# Fitting a nanobody to small, acid-soluble spore protein I

The target is small, acid-soluble spore protein I from Brockia lithotrophica. The nanobody covers a stretch of loop near the start of the target's chain and an adjoining helical surface, where nonpolar side chains mix with polar and charged ones. All structures and binding effects described here come from computation, and none was measured.

Target sequence: MAPISGTINLRQALEAKLSGATHEELRETIEDAIQSREEMILPGLGYLFEILWKHVDEAERSRILDVLARHFS

Starting nanobody: QVQLVESGGGLVQAGGSLRLSCAASGRTDSIDLMGWFRQAPGKEREFVAVVYTSNGGTDYAHSVKGRFTISRDNAKNTVYLQMNSLKPEDTAVYYCAVLSIINLHLRVEYWGQGTQVTVSS

Modelled complex:
Amino acid sequence: MAPISGTINLRQALEAKLSGATHEELRETIEDAIQSREEMILPGLGYLFEILWKHVDEAERSRILDVLARHFS
Amino acid sequence: QVQLVESGGGLVQAGGSLRLSCAASGRTDSIDLMGWFRQAPGKEREFVAVVYTSNGGTDYAHSVKGRFTISRDNAKNTVYLQMNSLKPEDTAVYYCAVLSIINLHLRVEYWGQGTQVTVSS
Repeated sequence: MAPISGTINLRQALEAKLSGATHEELRETIEDAIQSREEMILPGLGYLFEILWKHVDEAERSRILDVLARHFS
Repeated sequence: QVQLVESGGGLVQAGGSLRLSCAASGRTDSIDLMGWFRQAPGKEREFVAVVYTSNGGTDYAHSVKGRFTISRDNAKNTVYLQMNSLKPEDTAVYYCAVLSIINLHLRVEYWGQGTQVTVSS
């Protein structure tokens, strides 16, 4: 069933699914998603990146930006 | 696999109410969300409501918020949709669905056969 209109709230769904996840469970989730190479994983990774970005300090943000800028250089 | 059986559809006057039921059976241990979608003639199937199996949280389409209530009986793997203040534009085939979160994205794993809801003016 390809086209479905209307949007289930992915942020809310992932909050529920990942509640209580351990460090190792998060690692497996991220690595499995990246290894799938599906375009559909990008919004979920974006949700995780948003959490990370909001909770690290400016020094850490700068290091992240350096890695990304080098990749695109 | 998972089998889904919907019931409760029918013909109702505008302003009336119906309660849909969906019983899930089979291997249900990987279900992350259960819910309802609907499809009116000539339109795409659209999201209506879901409940999260882990914590009971809910999400609704804008068009039904405040009028429809989704609930789940954890012991029976059954989900209900209480539909109040029904309008003719709610006329559709309503499909039960189970969804999983795999690799950080949602996937509908199984659809029910659908139950017709017709709201007359």

Residues are numbered sequentially along each chain, not by an antibody scheme. Substitutions are always in the nanobody, whose binding loops are CDR1, CDR2 and CDR3. Each mutant is made from and compared with the working design, the best one so far.

## 1. H105W

H105 in CDR3 rests against the target's M40. What does a larger ring do here?

The substitution is predicted to be neutral. W105 adds the target's L10 and P43, and the nanobody's L104 reaches the target's L14, but these extra contacts bring no clear gain. The working design stays as it is.

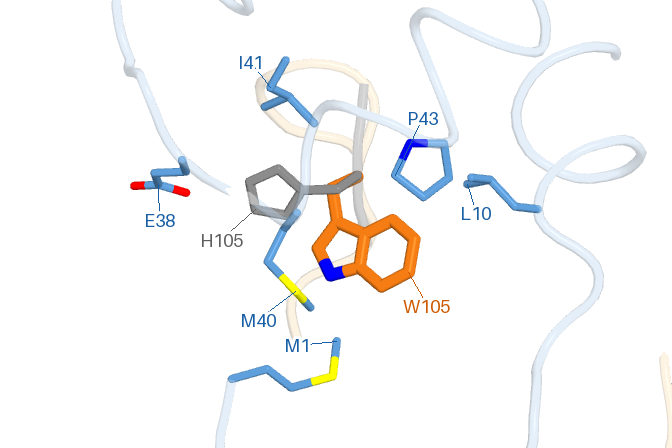
H105W near the target's L10, M40 and P43, with the old side chain gray, the new one orange and target residues blue. Only one of the repeated predictions is pictured each time, with dashes for its possible hydrogen bonds; some don't hold up in repeat predictions, and the text doesn't count them.

## 2. L104R

L104 in CDR3 nestles among the target's T29, A33, G44, L45 and L48. How does arginine fare there?

It is predicted to be strongly deleterious, and the complex has no reliable modelled arrangement. A charge is probably costly to bury in this largely nonpolar pocket. Leucine stays.

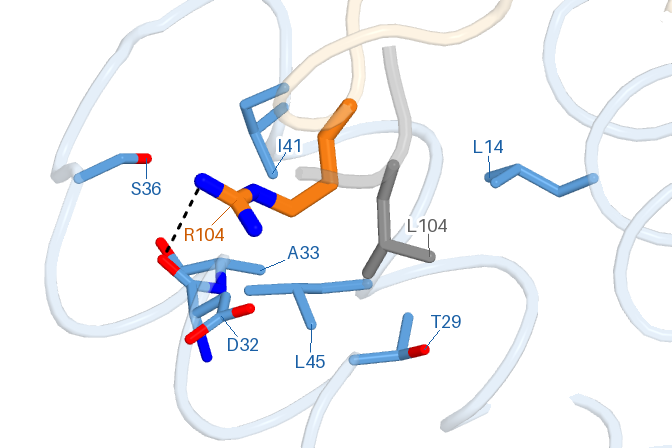
L104R with the target's T29, A33 and L45.

## 3. T58S

T58 in CDR2 hydrogen-bonds through its backbone to the target's Q12. What happens without its methyl group?

The predicted effect is neutral. Serine makes the same backbone bond, so the methyl seems to matter little. The working design keeps threonine.

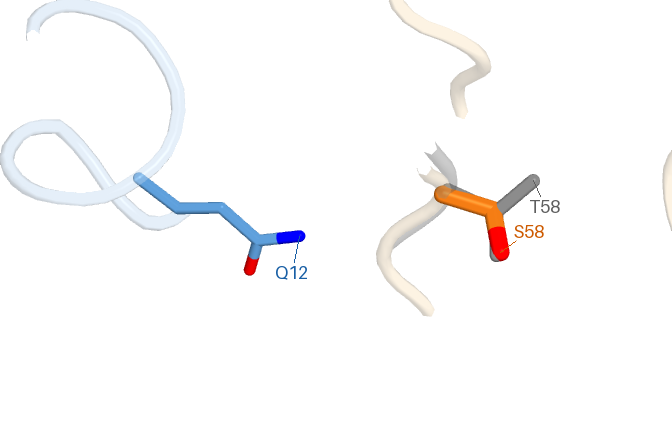
T58S beside the target's Q12.

## 4. N55M

N55 in CDR2 only grazes the target's A16. What comes of a longer, nonpolar side chain?

This mutant is predicted to be deleterious and is set aside. M55 settles against A16, and new contacts form with the target's I4, I8 and N9. However, the framework's R45 and F47 lose their backbone hydrogen bonds to the target's S5, and E46 loses touch with it. That distant loss may outweigh the gains.

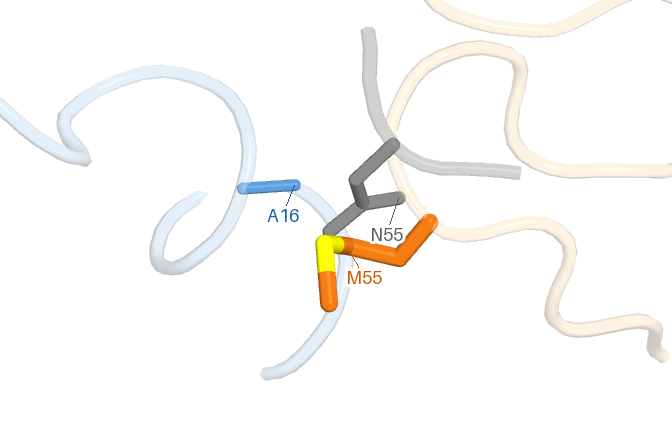
N55M beside the target's A16.

## 5. Y52N

Y52 in CDR2 lies across the target's Q12, A13 and A16. How does a small amide compare?

Asparagine is predicted to be deleterious. It merely brushes A13 and A16, and the nanobody's L106 parts from the target's L10. The ring probably covers this helix face in a way a short side chain cannot, so tyrosine remains.

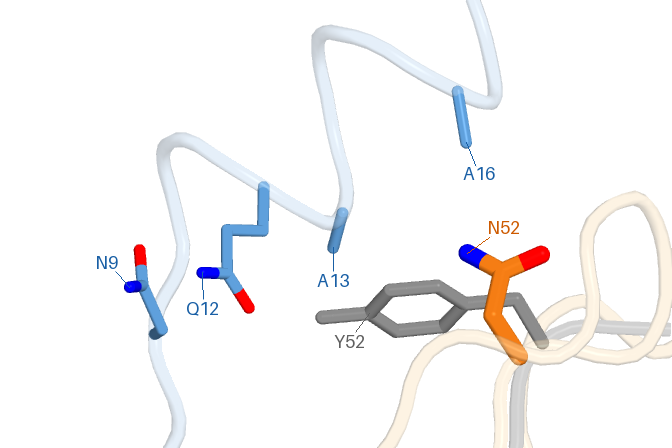
Y52N with the target's Q12, A13 and A16.

## 6. S54T

S54 in CDR2 makes only glancing contact with the target's A16. Does threonine change anything?

The prediction is neutral, and serine stays. T54 hydrogen-bonds to the backbone of A16, but a bond at the interface's edge may do little more than replace one with water.

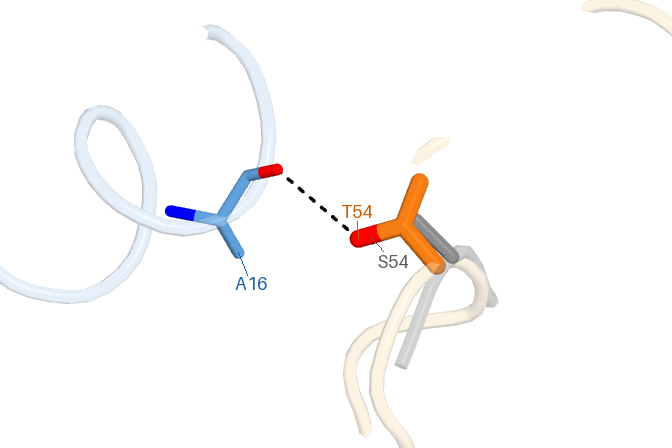
S54T beside the target's A16.

## 7. N103V and R107A

In CDR3, N103 touches the target's A33, while R107 has no lasting target contact. What follows when both become nonpolar?

Together they are predicted to be deleterious, and neither is kept. V103 meets the target's D32 as well as A33, A107 stays clear of the target, and the nanobody's L106 loses the target's L10. The CDR3 loop may shift, but neither substitution can be singled out.

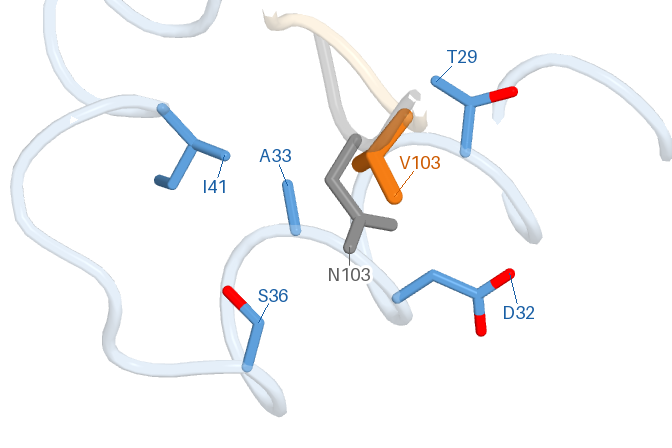
N103V with the target's D32 and A33.

## 8. T58D and L104N

T58 makes its backbone bond to the target's Q12, and L104 occupies the helical pocket. What do aspartate and asparagine do in their places?

A strongly deleterious effect is predicted, with no dependable placement of the nanobody, and both are dropped. Given L104R, a polar group in the pocket is the likelier cause, though T58D may contribute.

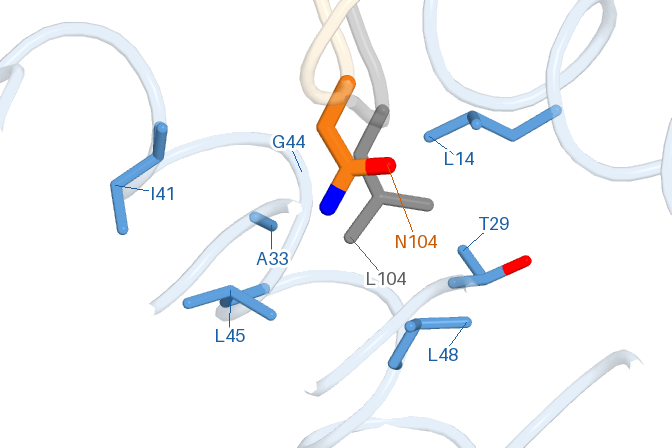
L104N with the target's A33, G44, L45 and L48.

## 9. D59S and L106S

D59 in CDR2 hydrogen-bonds to the backbone of the target's N9, and L106 in CDR3 leans on the target's I8 and L10. How does serine serve at both?

The pair is predicted to be deleterious and goes no further. S59 only skims N9 and Q12, S106 hardly reaches I8, and the nanobody's I101 loses the target's A13. Either the missing bond or the thinner nonpolar contact could be responsible.

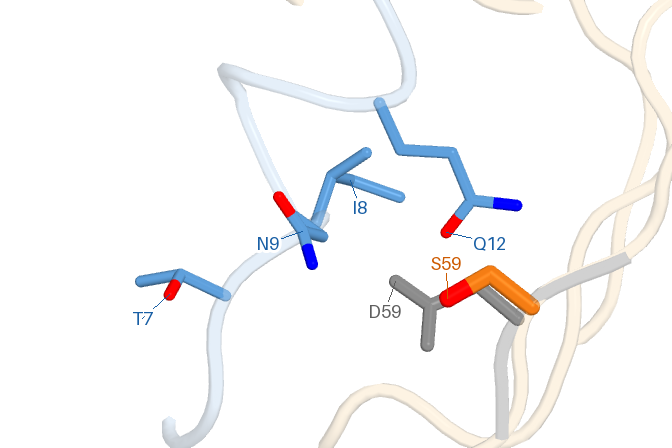
D59S with the target's N9 and Q12.

## 10. Y52F

Y52 spreads its ring over the target's Q12, A13 and A16. What does removing its hydroxyl do?

This is predicted to be beneficial, and F52 enters the working design. It touches the same residues, so the contacts alone do not explain the gain. Possibly the hydroxyl gives up water without finding a good partner.

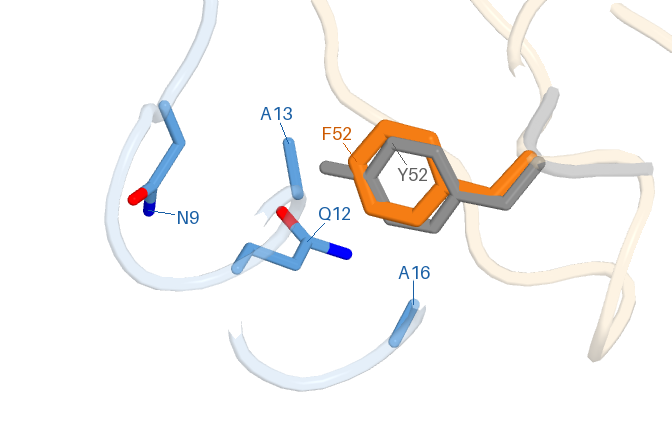
Y52F against the target's Q12, A13 and A16.

## 11. L104S

L104 still sits among the target's T29, A33, G44, L45 and L48. How does a small, uncharged serine fare?

It too is predicted to be strongly deleterious, leaving the binding arrangement uncertain. Serine would leave the pocket mostly empty, and the results with arginine and asparagine also point to a need for nonpolar bulk. L104 is retained.

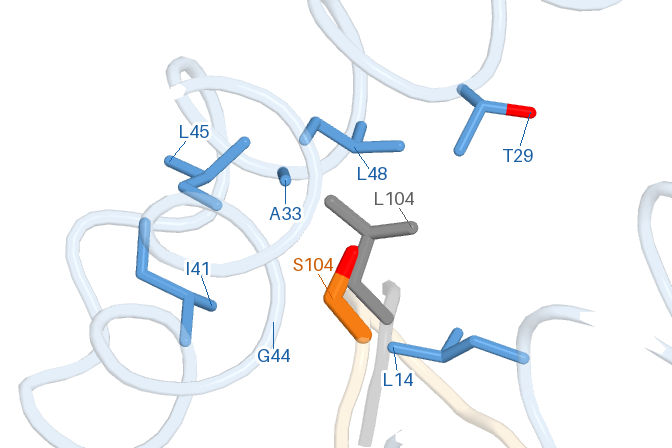
L104S with the target's A33, G44, L45 and L48.

## 12. T58N and H105D

T58 bonds to the target's Q12. In the current working design, H105 hydrogen-bonds to the target's E38 and touches M40 and I41. What do asparagine at 58 and aspartate at 105 bring?

The combination is predicted to be deleterious and is discarded. N58 preserves the backbone bond, while D105 loses I41 and puts a negative charge near E38. The nanobody's I101 gains the target's L14, but L106 loses L10. Repulsion is a plausible cause, although this mutant does not isolate it.

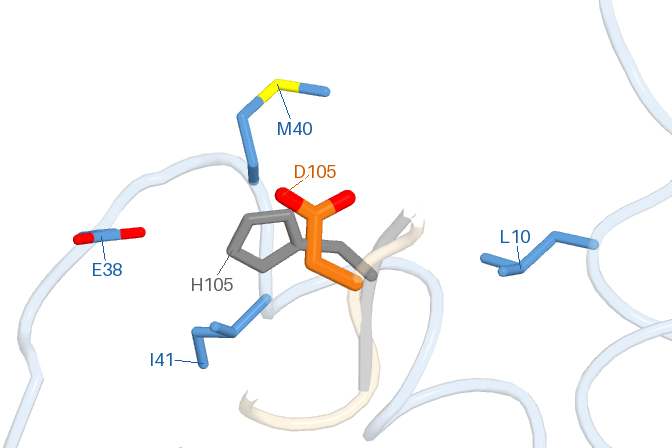
H105D with the target's E38, M40 and I41.

## 13. H105R

H105 lies against the target's M40 and I41 and bonds to its acidic E38. What about a positive charge here?

Arginine is also predicted to be deleterious, so histidine stays. R105 forms a salt bridge with E38 and keeps M40, but loses I41. This position may value a close nonpolar fit more than charge pairing.

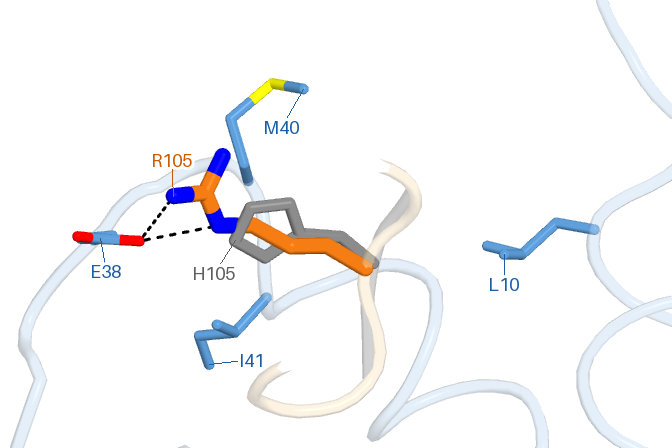
H105R with the target's E38, M40 and I41.

## 14. H105V and L106P

H105 contacts the target's E38, M40 and I41, and L106 its I8 and L10. How do valine and proline compare?

The two are predicted to be beneficial, and both join the working design. V105 holds M40 and I41, while P106 keeps L10 but leaves I8. Elsewhere, the nanobody's L33 picks up I8, L104 gains the target's L14, and R107 forms a salt bridge with E38. Valine may suit the nonpolar patch and proline may steady the loop, but the credit cannot be divided.

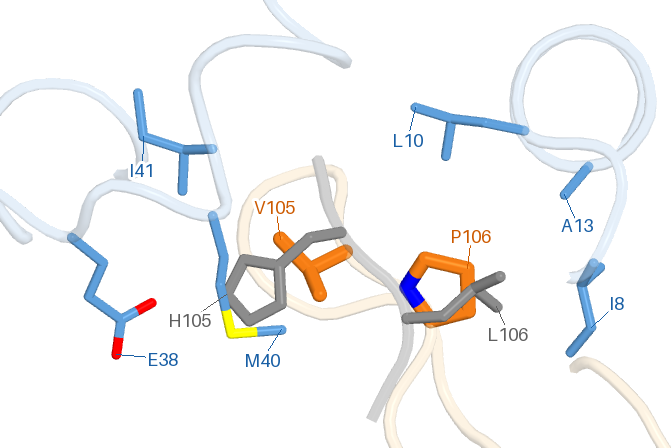
H105V and L106P with the target's I8, L10, E38, M40 and I41.

## 15. T58A and P106Y

T58 keeps its backbone bond to the target's Q12, and P106 sits against the target's L10. What results from shrinking one and enlarging the other?

The predicted effect is deleterious, and neither is adopted. A58 retains the bond. Y106 touches I8 and L10 and hydrogen-bonds to the backbone of I8, while the nanobody's N103 gains the target's D32. These contacts do not explain the decline; losing proline's rigidity is one possibility, and T58A may play a part.

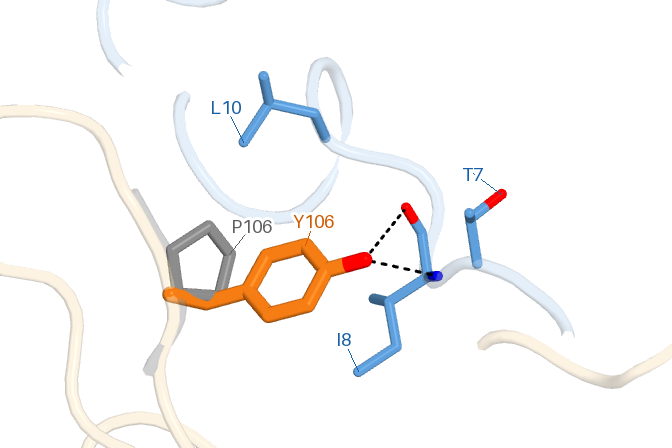
P106Y with the target's I8 and L10.

## 16. D32G

The nanobody's D32, in CDR1, rests against the target's K17 and forms a salt bridge with it. What happens with no side chain there?

Glycine is predicted to be strongly deleterious, so aspartate stays. G32 has no stable target contact. The nanobody's L33 loses the target's I8 and F47 loses T7, although L99 gains I8. The lost charge pair probably matters, and glycine may also loosen CDR1.

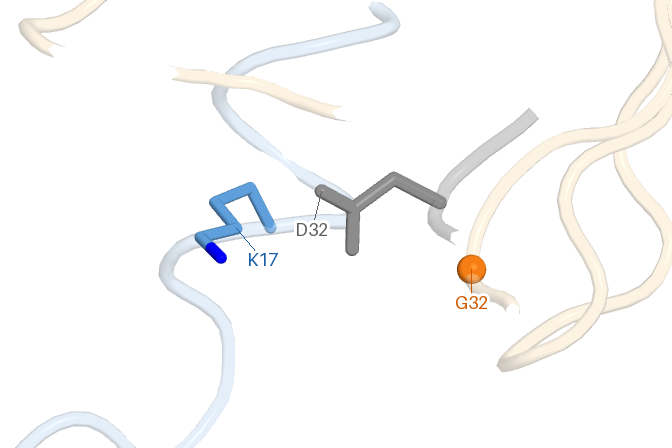
D32G beside the target's K17.

## 17. F52W

F52 covers the target's Q12, A13 and A16. How does a larger aromatic ring fit?

Tryptophan is predicted to be deleterious, and phenylalanine remains. W52 meets the same residues, but the nanobody's L33 loses the target's I8, suggesting that the extra bulk disturbs nearby packing.

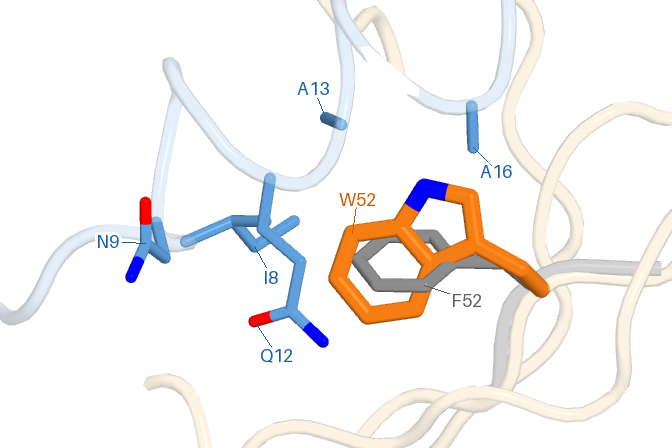
F52W with the target's I8, Q12, A13 and A16.

## What this target wants

The best design is the mutant from section 14, carrying Y52F, H105V and L106P. It is predicted to bind far better than the starting nanobody, with moderate confidence in the modelled interface.

Final nanobody: QVQLVESGGGLVQAGGSLRLSCAASGRTDSIDLMGWFRQAPGKEREFVAVVFTSNGGTDYAHSVKGRFTISRDNAKNTVYLQMNSLKPEDTAVYYCAVLSIINLVPRVEYWGQGTQVTVSS

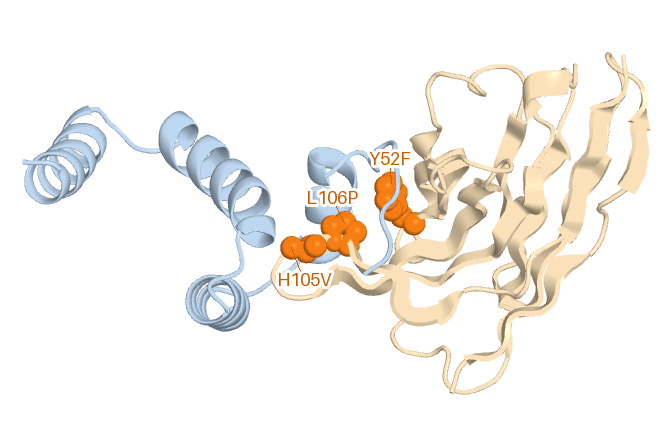
The final complex, with the target pale blue, the nanobody pale orange and the side chains that differ from the start as orange spheres.

The predictions favor two anchors on the nanobody: leucine at 104, filling the pocket between the target's helices, and aspartate at 32, paired with the target's K17. At 52 they favor phenylalanine over a hydroxyl-bearing ring, a larger ring or a small amide. At 105 and 106 they favor valine and proline as a pair, against the target's M40, I41 and L10, with R107 reaching the target's E38.

The framework's backbone bonds to the target's S5 and the bond from D59 to the target's N9 appear worth preserving, though neither is tested in isolation. Positions 54 and 58 accept either serine or threonine.

The predictions argue against polar or charged side chains at 104, glycine at 32, methionine at 55 and a charge at 105. An added contact is not in itself a predicted gain, especially when the nanobody loses its hold elsewhere.